Target, proteasome assembly chaperone 4-like from Thoracicalcarea: MVEPAEPRLGTHSFNCRHQSSIVHCQVLRLADSFFLWLADSPSFQQLAVGMPRGPEAVSSLLLNQGVRGQSDQLASRLARRTGKQVFVSCNVNLEDAALRQALEARVVEELKECPDKF

Starting antibody Fv: VH: QVQLVESGGGVVQPGRSLRLSCAASGFTFSSYTMHWVRQAPGKGLEWVAVIFYDTGSKYYTDSVKGRFTISRDNSKNTLYLQMNTLRAEDTAVYYCARLPQTGRLGILLYFEVWGKGTTVTVSS VL: DIQMTQSPSSLSASVGDRVTITCRASQSIIDDLNWYQQKPGKAPKLLIYAASKLQSGVPSRFSGSGSGTDFTLTISSLQPEDFATYYCQQTMWLPFTFGGGTKVEIK

Predicted starting complex, target first:
């Protein structure tokens, strides 16, 4: 009898609540990387990739349609923490440092609680 | 049983190079992410570098990037730190340190095992 | 980079005293906070991880508390072997950063 292979891709959803705002968070687990989508509405206006290289994780902004999501900074931080390639699509304005830090903390918390989803 | 032993420290002039080694025993070395941490005389602890067990990705503190290279040889259970262009401020005791075994993505991040340290002195 | 501010830098205490050391992060680190003990000439030893979890083999008089930005290490009844320097460390983001240390000395 052949044992079924474990799925190599997976999806996972969670939310970040900050004051009166809710940011929806979705993760697509890939073989040796993951993709993180963050938005308060259905939107895909920004995409960055973070590469785990040297003392400064290198990131590239691949799509930018004007939202101030700071996808490249988050991709760089997550690549540095995980040692993995990371894609980030953040479609929420993160110029407010309090919201940015809350969202970053929520993502790291989920990574720690559900590591197999990333 | 689990042991890390550093070697390769010494007294050198500024601008010279040293290679530190950290010999590991008592565990499956290839399954662990490894770090270097240093402590200047009479000072606190400073993180220096990491090499990830799975991807081999490397990161360094700003003051050493471009000058230091972390590496590993899993067949010899040995971690290395190549230190080029040494400066007086690199004078410290250098420790290798091991994270706990984590599956994916850095879930438990603390230095559970430390070596005894090796001393590097950079002076003219 | 995340700065860790540890206080006091030193303190004097007697055997049996309750000792409290604080550590503040420049931004939220959730519970990615560790405490280490270091004696002269020795490598650091892990006491507490994840802010409050006691490492195996560490006496129960050590406890950690806090989350977010403010953290505390408590020694409920100081013993002679506890005179050492204590360091906090954040591990939320690289570079991992340590507090400046707290030297606990005999009064």
């Amino acid at each position: 009898m052949v044992e079924p292979a474990e799925p190599r891709l997976g999806t996972h959803s969670f939310n970040c609540r900050h004051q009166s705002s809710i940011v929806h968070c979705q993760v697509l687990r890939l073989a040796d990387s993951f993709f993180l989508w963050l938005a308060d509405s259905p939107s895909f206006q920004q995409l960055a990739v973070g590469m785990p290289r040297g003392p400064e994780a290198v990131s590239s902004l691949l799509l930018n349609q004007g939202v101030r999501g700071q996808s490249d900074q988050l991709a760089s931080r997550l690549a540095r923490r995980t040692g993995k390639q990371v894609f980030v699509s953040c479609n929420v304005n993160l110029e407010d440092a309090a919201l940015r830090q809350a969202l970053e903390a929520r993502v790291v918390e989920e990574l720690k609680e559900c590591p197999d989803k990333f | 049983q689990v042991q890390l032993v550093e070697s390769g420290g010494g007294v050198v002039q500024p601008g010279r190079s040293l290679r530190l080694s950290c010999a590991a025993s008592g565990f499956t070395f290839s399954s662990y992410t490894m770090h270097w941490v240093r402590q200047a005389p009479g000072k606190g602890l400073e993180w220096v570098a990491v090499i990830f067990y799975d991807t081999g990705s490397k990161y360094y503190t700003d003051s050493v990037k471009g000058r230091f290279t972390i590496s590993r040889d899993n067949s010899k259970n040995t971690l290395y730190l190549q230190m080029n262009t040494l400066r007086a401020e690199d004078t410290a005791v250098y420790y290798c340190a091991r994270l706990p075994q984590t599956g994916r993505l850095g879930i438990l991040l603390y230095f559970e095992v430390w070596g005894k340290g090796t001393t590097v002195t950079v002076s003219s | 980079d995340i700065q860790m501010t540890q206080s006091p830098s030193s303190l004097s205490a007697s055997v049996g005293d309750r000792v409290t050391i604080t550590c503040r992060a420049s931004q939220s680190i959730i519970d990615d906070l560790n405490w280490y003990q270091q004696k002269p000439g020795k490598a650091p030893k892990l006491l507490i991880y994840a802010a409050s979890k006691l490492q195996s083999g560490v006496p129960s008089r050590f406890s950690g508390s806090g989350s977010g930005t403010d953290f505390t290490l408590t020694i409920s009844s100081l013993q002679p072997e506890d005179f050492a320097t204590y360091y906090c460390q954040q591990t939320m983001w690289l570079p991992f950063t340590f507090g400046g240390g707290t030297k606990v000395e005999i009064k």

The site centers on two helical stretches of the target, around Arg81 and Lys112, flanked by loops carrying Pro55 and Gly83. VH faces the loops, VL faces the helices, and CDR-H3 reaches both. Numbering is sequential along each chain; antibody residues are marked VH or VL, and unmarked residues are the target's. All structures and binding effects here are computed predictions and may be mistaken. Each variant is made from, and compared with, the incumbent, the best design so far.

## Variant 1: VL 27, 31 and 93

In VL Gln27Asn + Asp31Thr + Trp93Asn, the original glutamine grazes the target, the aspartate forms a salt bridge with Lys112, and the tryptophan lies against Arg77, Leu78, Arg81, Glu104 and Val108. Predicted affinity decreases sharply, and no reliable pose emerges. Losing the broad aromatic surface and a charge pair probably matters, although their effects cannot be separated.

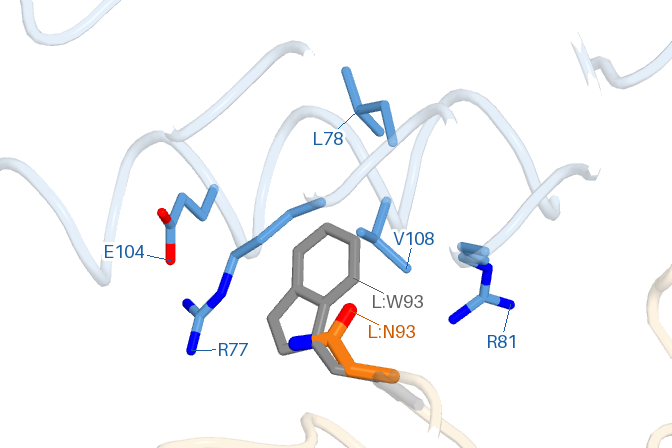
VL Trp93Asn overlaid on the earlier pose near Arg77, Leu78 and Arg81, with the old side chain gray, the new orange and target residues blue. Here and below, any dashes link polar atoms that lie close in one sampled model; the text goes by what most predictions agree on, which may be fewer bonds.

## Variant 2: VH 107

VH Ile107Val shortens a CDR-H3 side chain resting on Lys112 and Pro115. The variant is a better predicted binder and becomes the incumbent. Valine keeps the Pro115 contact, and later models show it reaching Lys112 too. A smaller branched residue may simply fit more comfortably here.

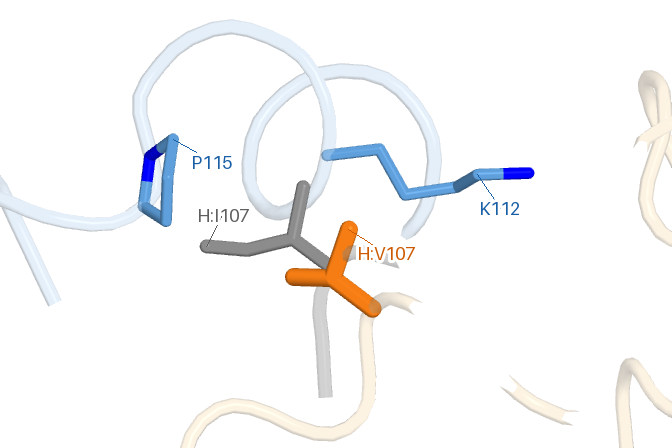
VH Ile107Val beside Lys112 and Pro115.

## Variant 3: VH 109, VL 32 and 96

VH Leu109Phe + VL Asp32Asn + VL Phe96Leu alters a leucine that brushes Arg81, an aspartate paired with Arg81 and Lys112, and a phenylalanine without persistent target contact. It scores below the incumbent. The asparagine hydrogen-bonds to Lys112, but both salt bridges vanish, while the other new residues engage the target no more than before. The missing negative charge is the likeliest cause, though it is not tested alone.

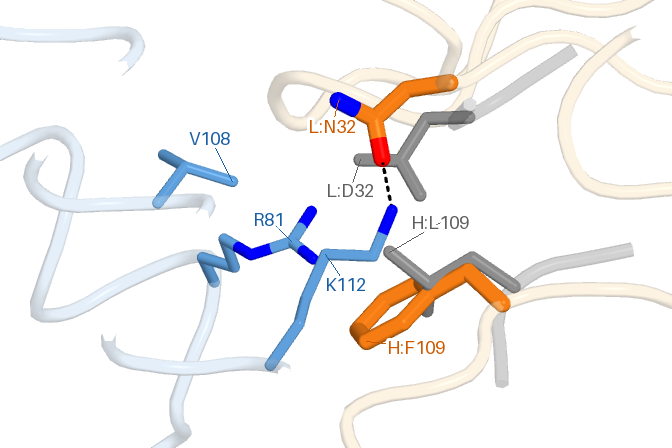
VL Asp32Asn and VH Leu109Phe with Arg81, Val108 and Lys112.

## Variant 4: VH 59

VH Tyr59Thr removes a CDR-H2 ring that packs against Glu56 and Arg80. Predicted affinity is essentially unchanged, and the incumbent stays. Threonine still touches Arg80, suggesting that the ring is dispensable.

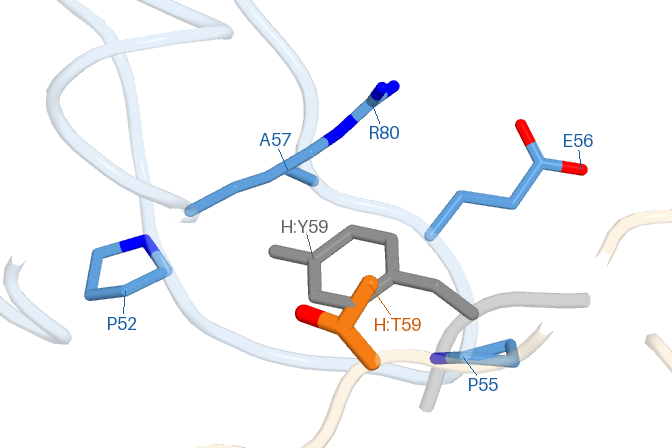
VH Tyr59Thr near Glu56, Ala57 and Arg80.

## Variant 5: VH 57

VH Ser57Ala deletes a hydroxyl that, in the incumbent, hydrogen-bonds to the backbone of Pro52. The calculation favors the mutation, and it is carried forward. Alanine packs against Pro52, and VH Tyr59 gains a hydrogen bond to the Ala79 backbone. A methyl group may suit the proline surface better than a hydroxyl that must shed water to bind.

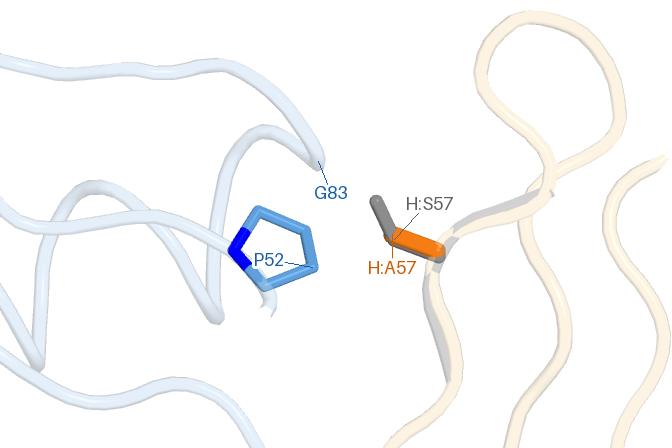
VH Ser57Ala near Pro52 and Gly83, with the old binder overlaid on the new pose.

## Variant 6: VH 59

VH Tyr59Lys replaces the tyrosine, which now contacts Glu56, Ala57, Arg80 and the Ala79 backbone. By the model, this variant is far less likely to bind, and its placement is uncertain. Since threonine is tolerated, losing the ring is an insufficient explanation; a positive charge beside Arg80 is the more plausible problem.

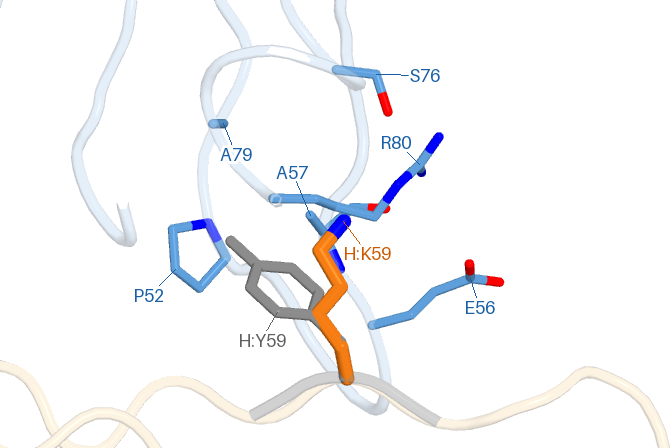
VH Tyr59Lys overlaid on the earlier pose near Glu56, Ala79 and Arg80.

## Variant 7: VH 57, 106 and 107

In VH Ala57Ser + Gly106Arg + Val107Phe, the outgoing alanine touches Pro52, the glycine backbone hydrogen-bonds to Arg81, and the valine meets Lys112 and Pro115. The combination is strongly disfavored by the calculation. Serine bonds to the Gly83 backbone and phenylalanine reaches Thr82, Leu111 and Pro115, but the arginine sits near Lys84, with the glycine's hydrogen bond gone. Repulsion and crowding may both contribute, alongside the reversal of two earlier gains.

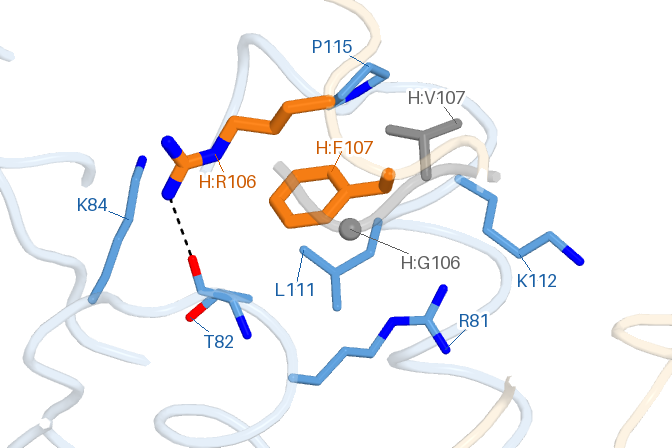
VH Val107Phe and Gly106Arg among Arg81, Lys84, Leu111 and Pro115.

## Variant 8: VH 52, 107 and 109

VH Phe52Ile + Val107Ile + Leu109Glu changes residues packed against, respectively, Thr82 and Gly83, Lys112 and Pro115, and Arg81. The result is a much poorer predicted binder. Neither isoleucine holds a lasting contact, the glutamate makes no salt bridge with Arg81, and CDR-H2 loses hydrogen bonds to Gly83 and Ala79. The flat phenylalanine ring may help seat that loop, but no single mutation can be blamed.

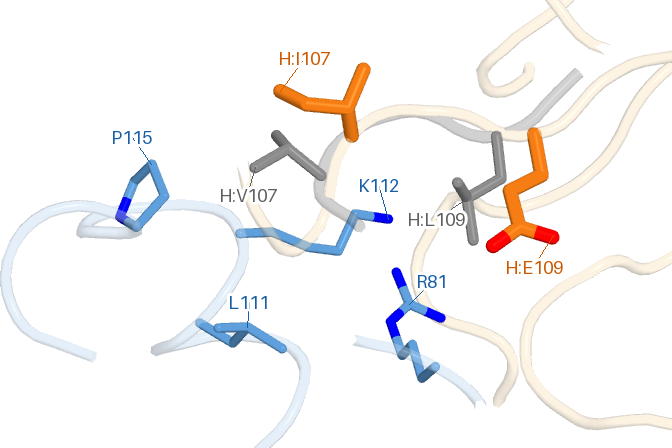
VH Val107Ile and Leu109Glu near Arg81, Lys112 and Pro115.

## Variant 9: VH 58, 59 and 109

VH Lys58Ile + Tyr59Thr + Leu109Phe replaces a lysine skimming Pro55, Glu56 and Ala57, the tyrosine beside Arg80, and the leucine against Arg81. Predicted affinity increases, and all three mutations enter the incumbent. Isoleucine settles on Pro55, threonine on Arg80 and phenylalanine on Arg81. Elsewhere, VH Arg104 gains packing against Arg29 and hydrogen bonds to the Ala31 and Phe118 backbones, while VH Gly106 loses its bond to Arg81. Nonpolar contact with the proline and a resettled CDR-H3 could each help, but the credit belongs to the set.

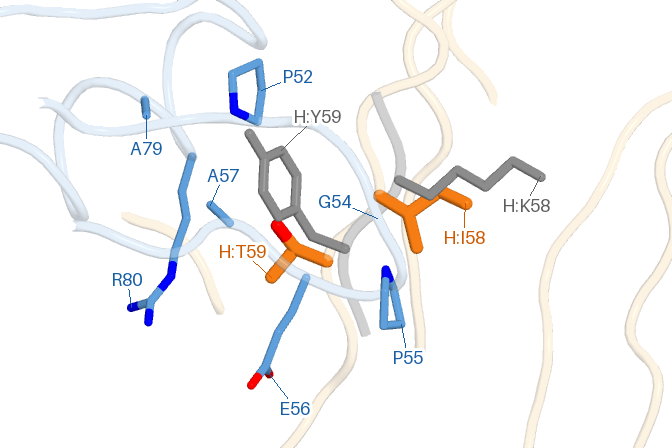
VH Tyr59Thr and Lys58Ile near Pro55, Glu56 and Arg80.

## Variant 10: VL 91

VL Thr91Leu enlarges a CDR-L3 residue only marginally in contact with Arg81. The variant scores far below the incumbent. The leucine backbone hydrogen-bonds to Arg81, while the VH Val107 backbone stops doing so. This exchange hardly explains so large a loss; the bulkier side chain may disturb packing between the antibody's own loops.

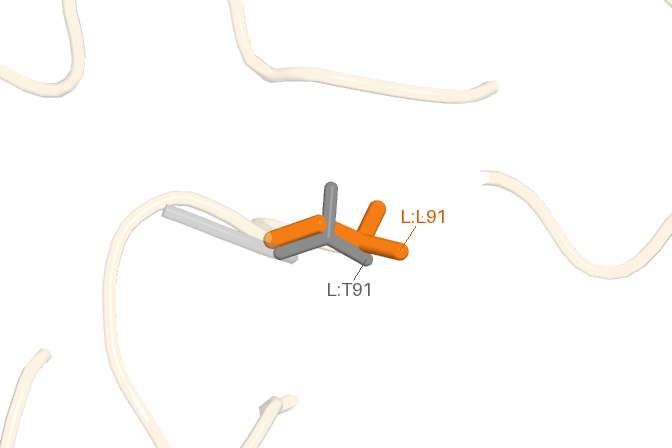
VL Thr91Leu, with no target residue near enough to be drawn.

## Variant 11: VH 52 and 55, VL 94

In VH Phe52Ile + VH Thr55Gln + VL Leu94Gly, the original phenylalanine covers Thr82 and Gly83, the threonine hydrogen-bonds to the Gly83 backbone, and the leucine lies against Arg80. Predicted affinity decreases steeply. Isoleucine shifts to Arg80, glutamine only grazes Pro52 and Arg53, and glycine makes no stable contact. VH Thr59 also leaves Arg80, so the hold on this whole region appears to loosen.

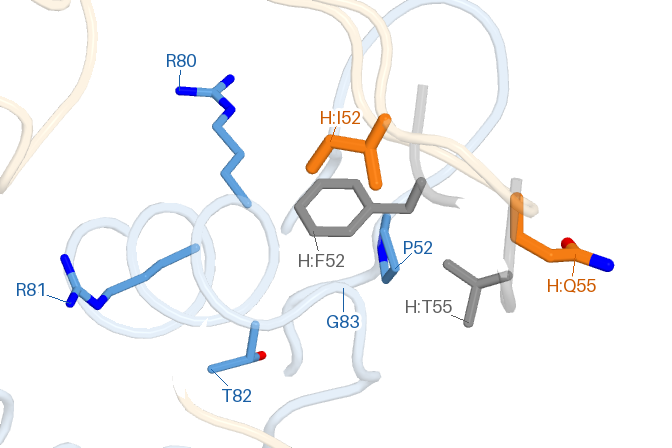
VH Phe52Ile and Thr55Gln near Pro52, Arg80, Thr82 and Gly83.

## Variant 12: VH 55

VH Thr55Ile alters only the threonine bonded to the Gly83 backbone. The calculation disfavors it. Isoleucine is similarly branched but has no hydroxyl and scarcely reaches Arg53 and Gly83; the bond from VH Val107 to Arg81 also disappears. The threonine's hydrogen bond therefore seems worth keeping.

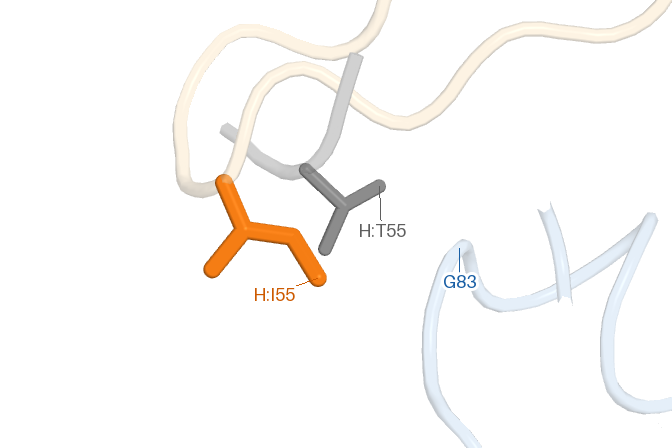
VH Thr55Ile beside Gly83.

## Variant 13: VH 104

VH Arg104Ser truncates an arginine that lies against the like-charged Arg29 and hydrogen-bonds to the backbones of Leu30, Ala31, Ser33 and Phe118. This is a poorer predicted binder. Serine makes no sustained contact, which suggests that the arginine's backbone bonds outweigh any repulsion from Arg29.

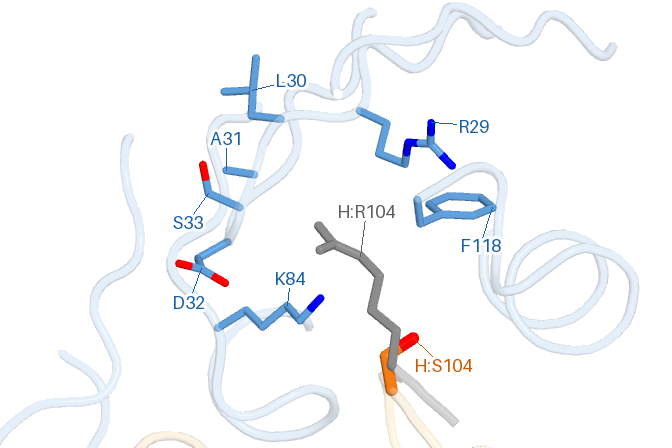
VH Arg104Ser with Arg29, Leu30, Ala31, Ser33 and Phe118.

## Variant 14: VL 32

VL Asp32Arg reverses the charge of the CDR-L1 residue that bridges Arg81 and Lys112. The model finds binding far less likely and yields no dependable pose. A long cation between two basic residues presumably turns attraction into repulsion, in keeping with the milder loss in variant 3, where this position is neutral.

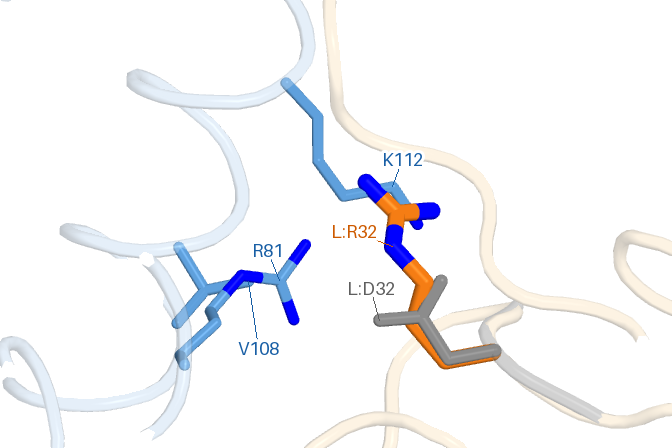
VL Asp32Arg overlaid on the earlier pose near Arg81, Val108 and Lys112.

## Variant 15: VL 30

VL Ile30Val trims a side chain lying across Ala105, Val108 and Glu109. The variant scores about level with the incumbent and is not adopted. Valine gives up Val108 but keeps the other contacts, while VL Met92 picks up Glu104. This patch apparently tolerates a slightly smaller hydrophobic residue.

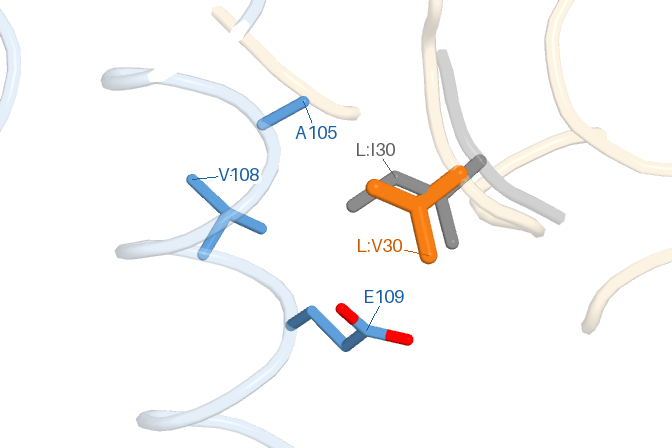
VL Ile30Val against Ala105, Val108 and Glu109.

## Variant 16: VH 54 and 107, VL 27

VH Asp54Ser + VH Val107Leu + VL Gln27Tyr replaces an aspartate paired with Lys84, the valine that touches Lys112 and Pro115 and bonds through its backbone to Arg81, and a glutamine against Gln101. Predicted affinity decreases greatly. Tyrosine adds hydrogen bonds to Arg77 and Glu104, but serine loses the salt bridge, and leucine keeps the packing without the Arg81 bond. These losses may together outweigh the new bonds.

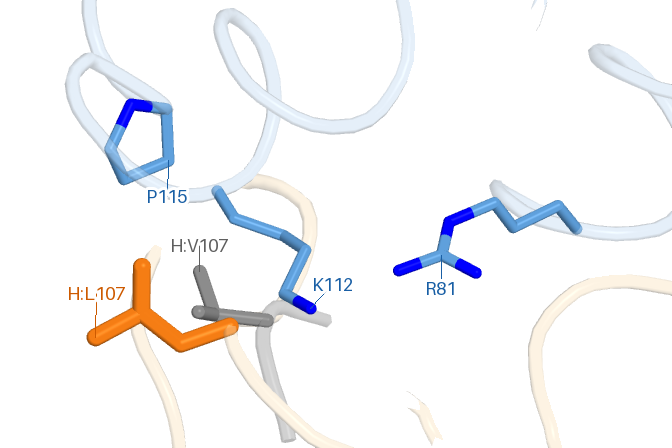
VH Val107Leu with Arg81, Lys112 and Pro115.

## The final design and the target's preferences

The best design is variant 9, which carries VH Ser57Ala + Lys58Ile + Tyr59Thr + Ile107Val + Leu109Phe with VL unchanged. It is a far better predicted binder than the starting Fv, and its interface is modelled with confidence.

Final sequence: VH: QVQLVESGGGVVQPGRSLRLSCAASGFTFSSYTMHWVRQAPGKGLEWVAVIFYDTGAITYTDSVKGRFTISRDNSKNTLYLQMNTLRAEDTAVYYCARLPQTGRLGVLFYFEVWGKGTTVTVSS VL: DIQMTQSPSSLSASVGDRVTITCRASQSIIDDLNWYQQKPGKAPKLLIYAASKLQSGVPSRFSGSGSGTDFTLTISSLQPEDFATYYCQQTMWLPFTFGGGTKVEIK

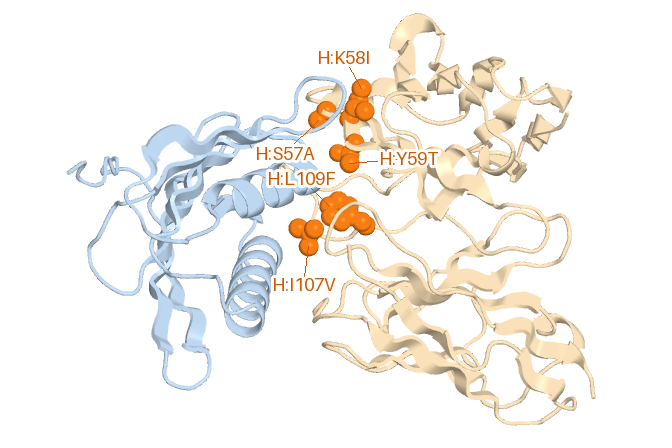
The final complex, with the target pale blue, the binder pale orange and the mutated side chains as orange spheres.

The predictions favor acidic residues facing this largely basic site, most clearly VL Asp32 between Arg81 and Lys112. VL Asp31 at Lys112 and VH Asp54 at Lys84 fit the pattern, though neither is tested alone. They also favor side chains that bond to target backbone: VH Thr55 at Gly83 and VH Arg104 at the Leu30–Ser33 loop.

Compact nonpolar residues are preferred beside the target's prolines, with alanine at VH 57, valine at VH 107 and, less certainly, isoleucine at VH 58. Broader packing comes from VL Trp93 across the helices, VH Phe52 over Thr82 and Gly83, and the untested VH Leu105 against Leu111 and Phe118. VH 59 accepts tyrosine or threonine, and VL 30 isoleucine or valine.

The calculations argue against positive charge at VL 32 or VH 59, against leucine at VL 91, and against removing the hydrogen-bonding groups at VH 55 and 104. Arginine at VH 106, larger residues at VH 107 and loss of the rings at VH 52 or VL 93 also look unfavorable, though that evidence comes mostly from combined mutations.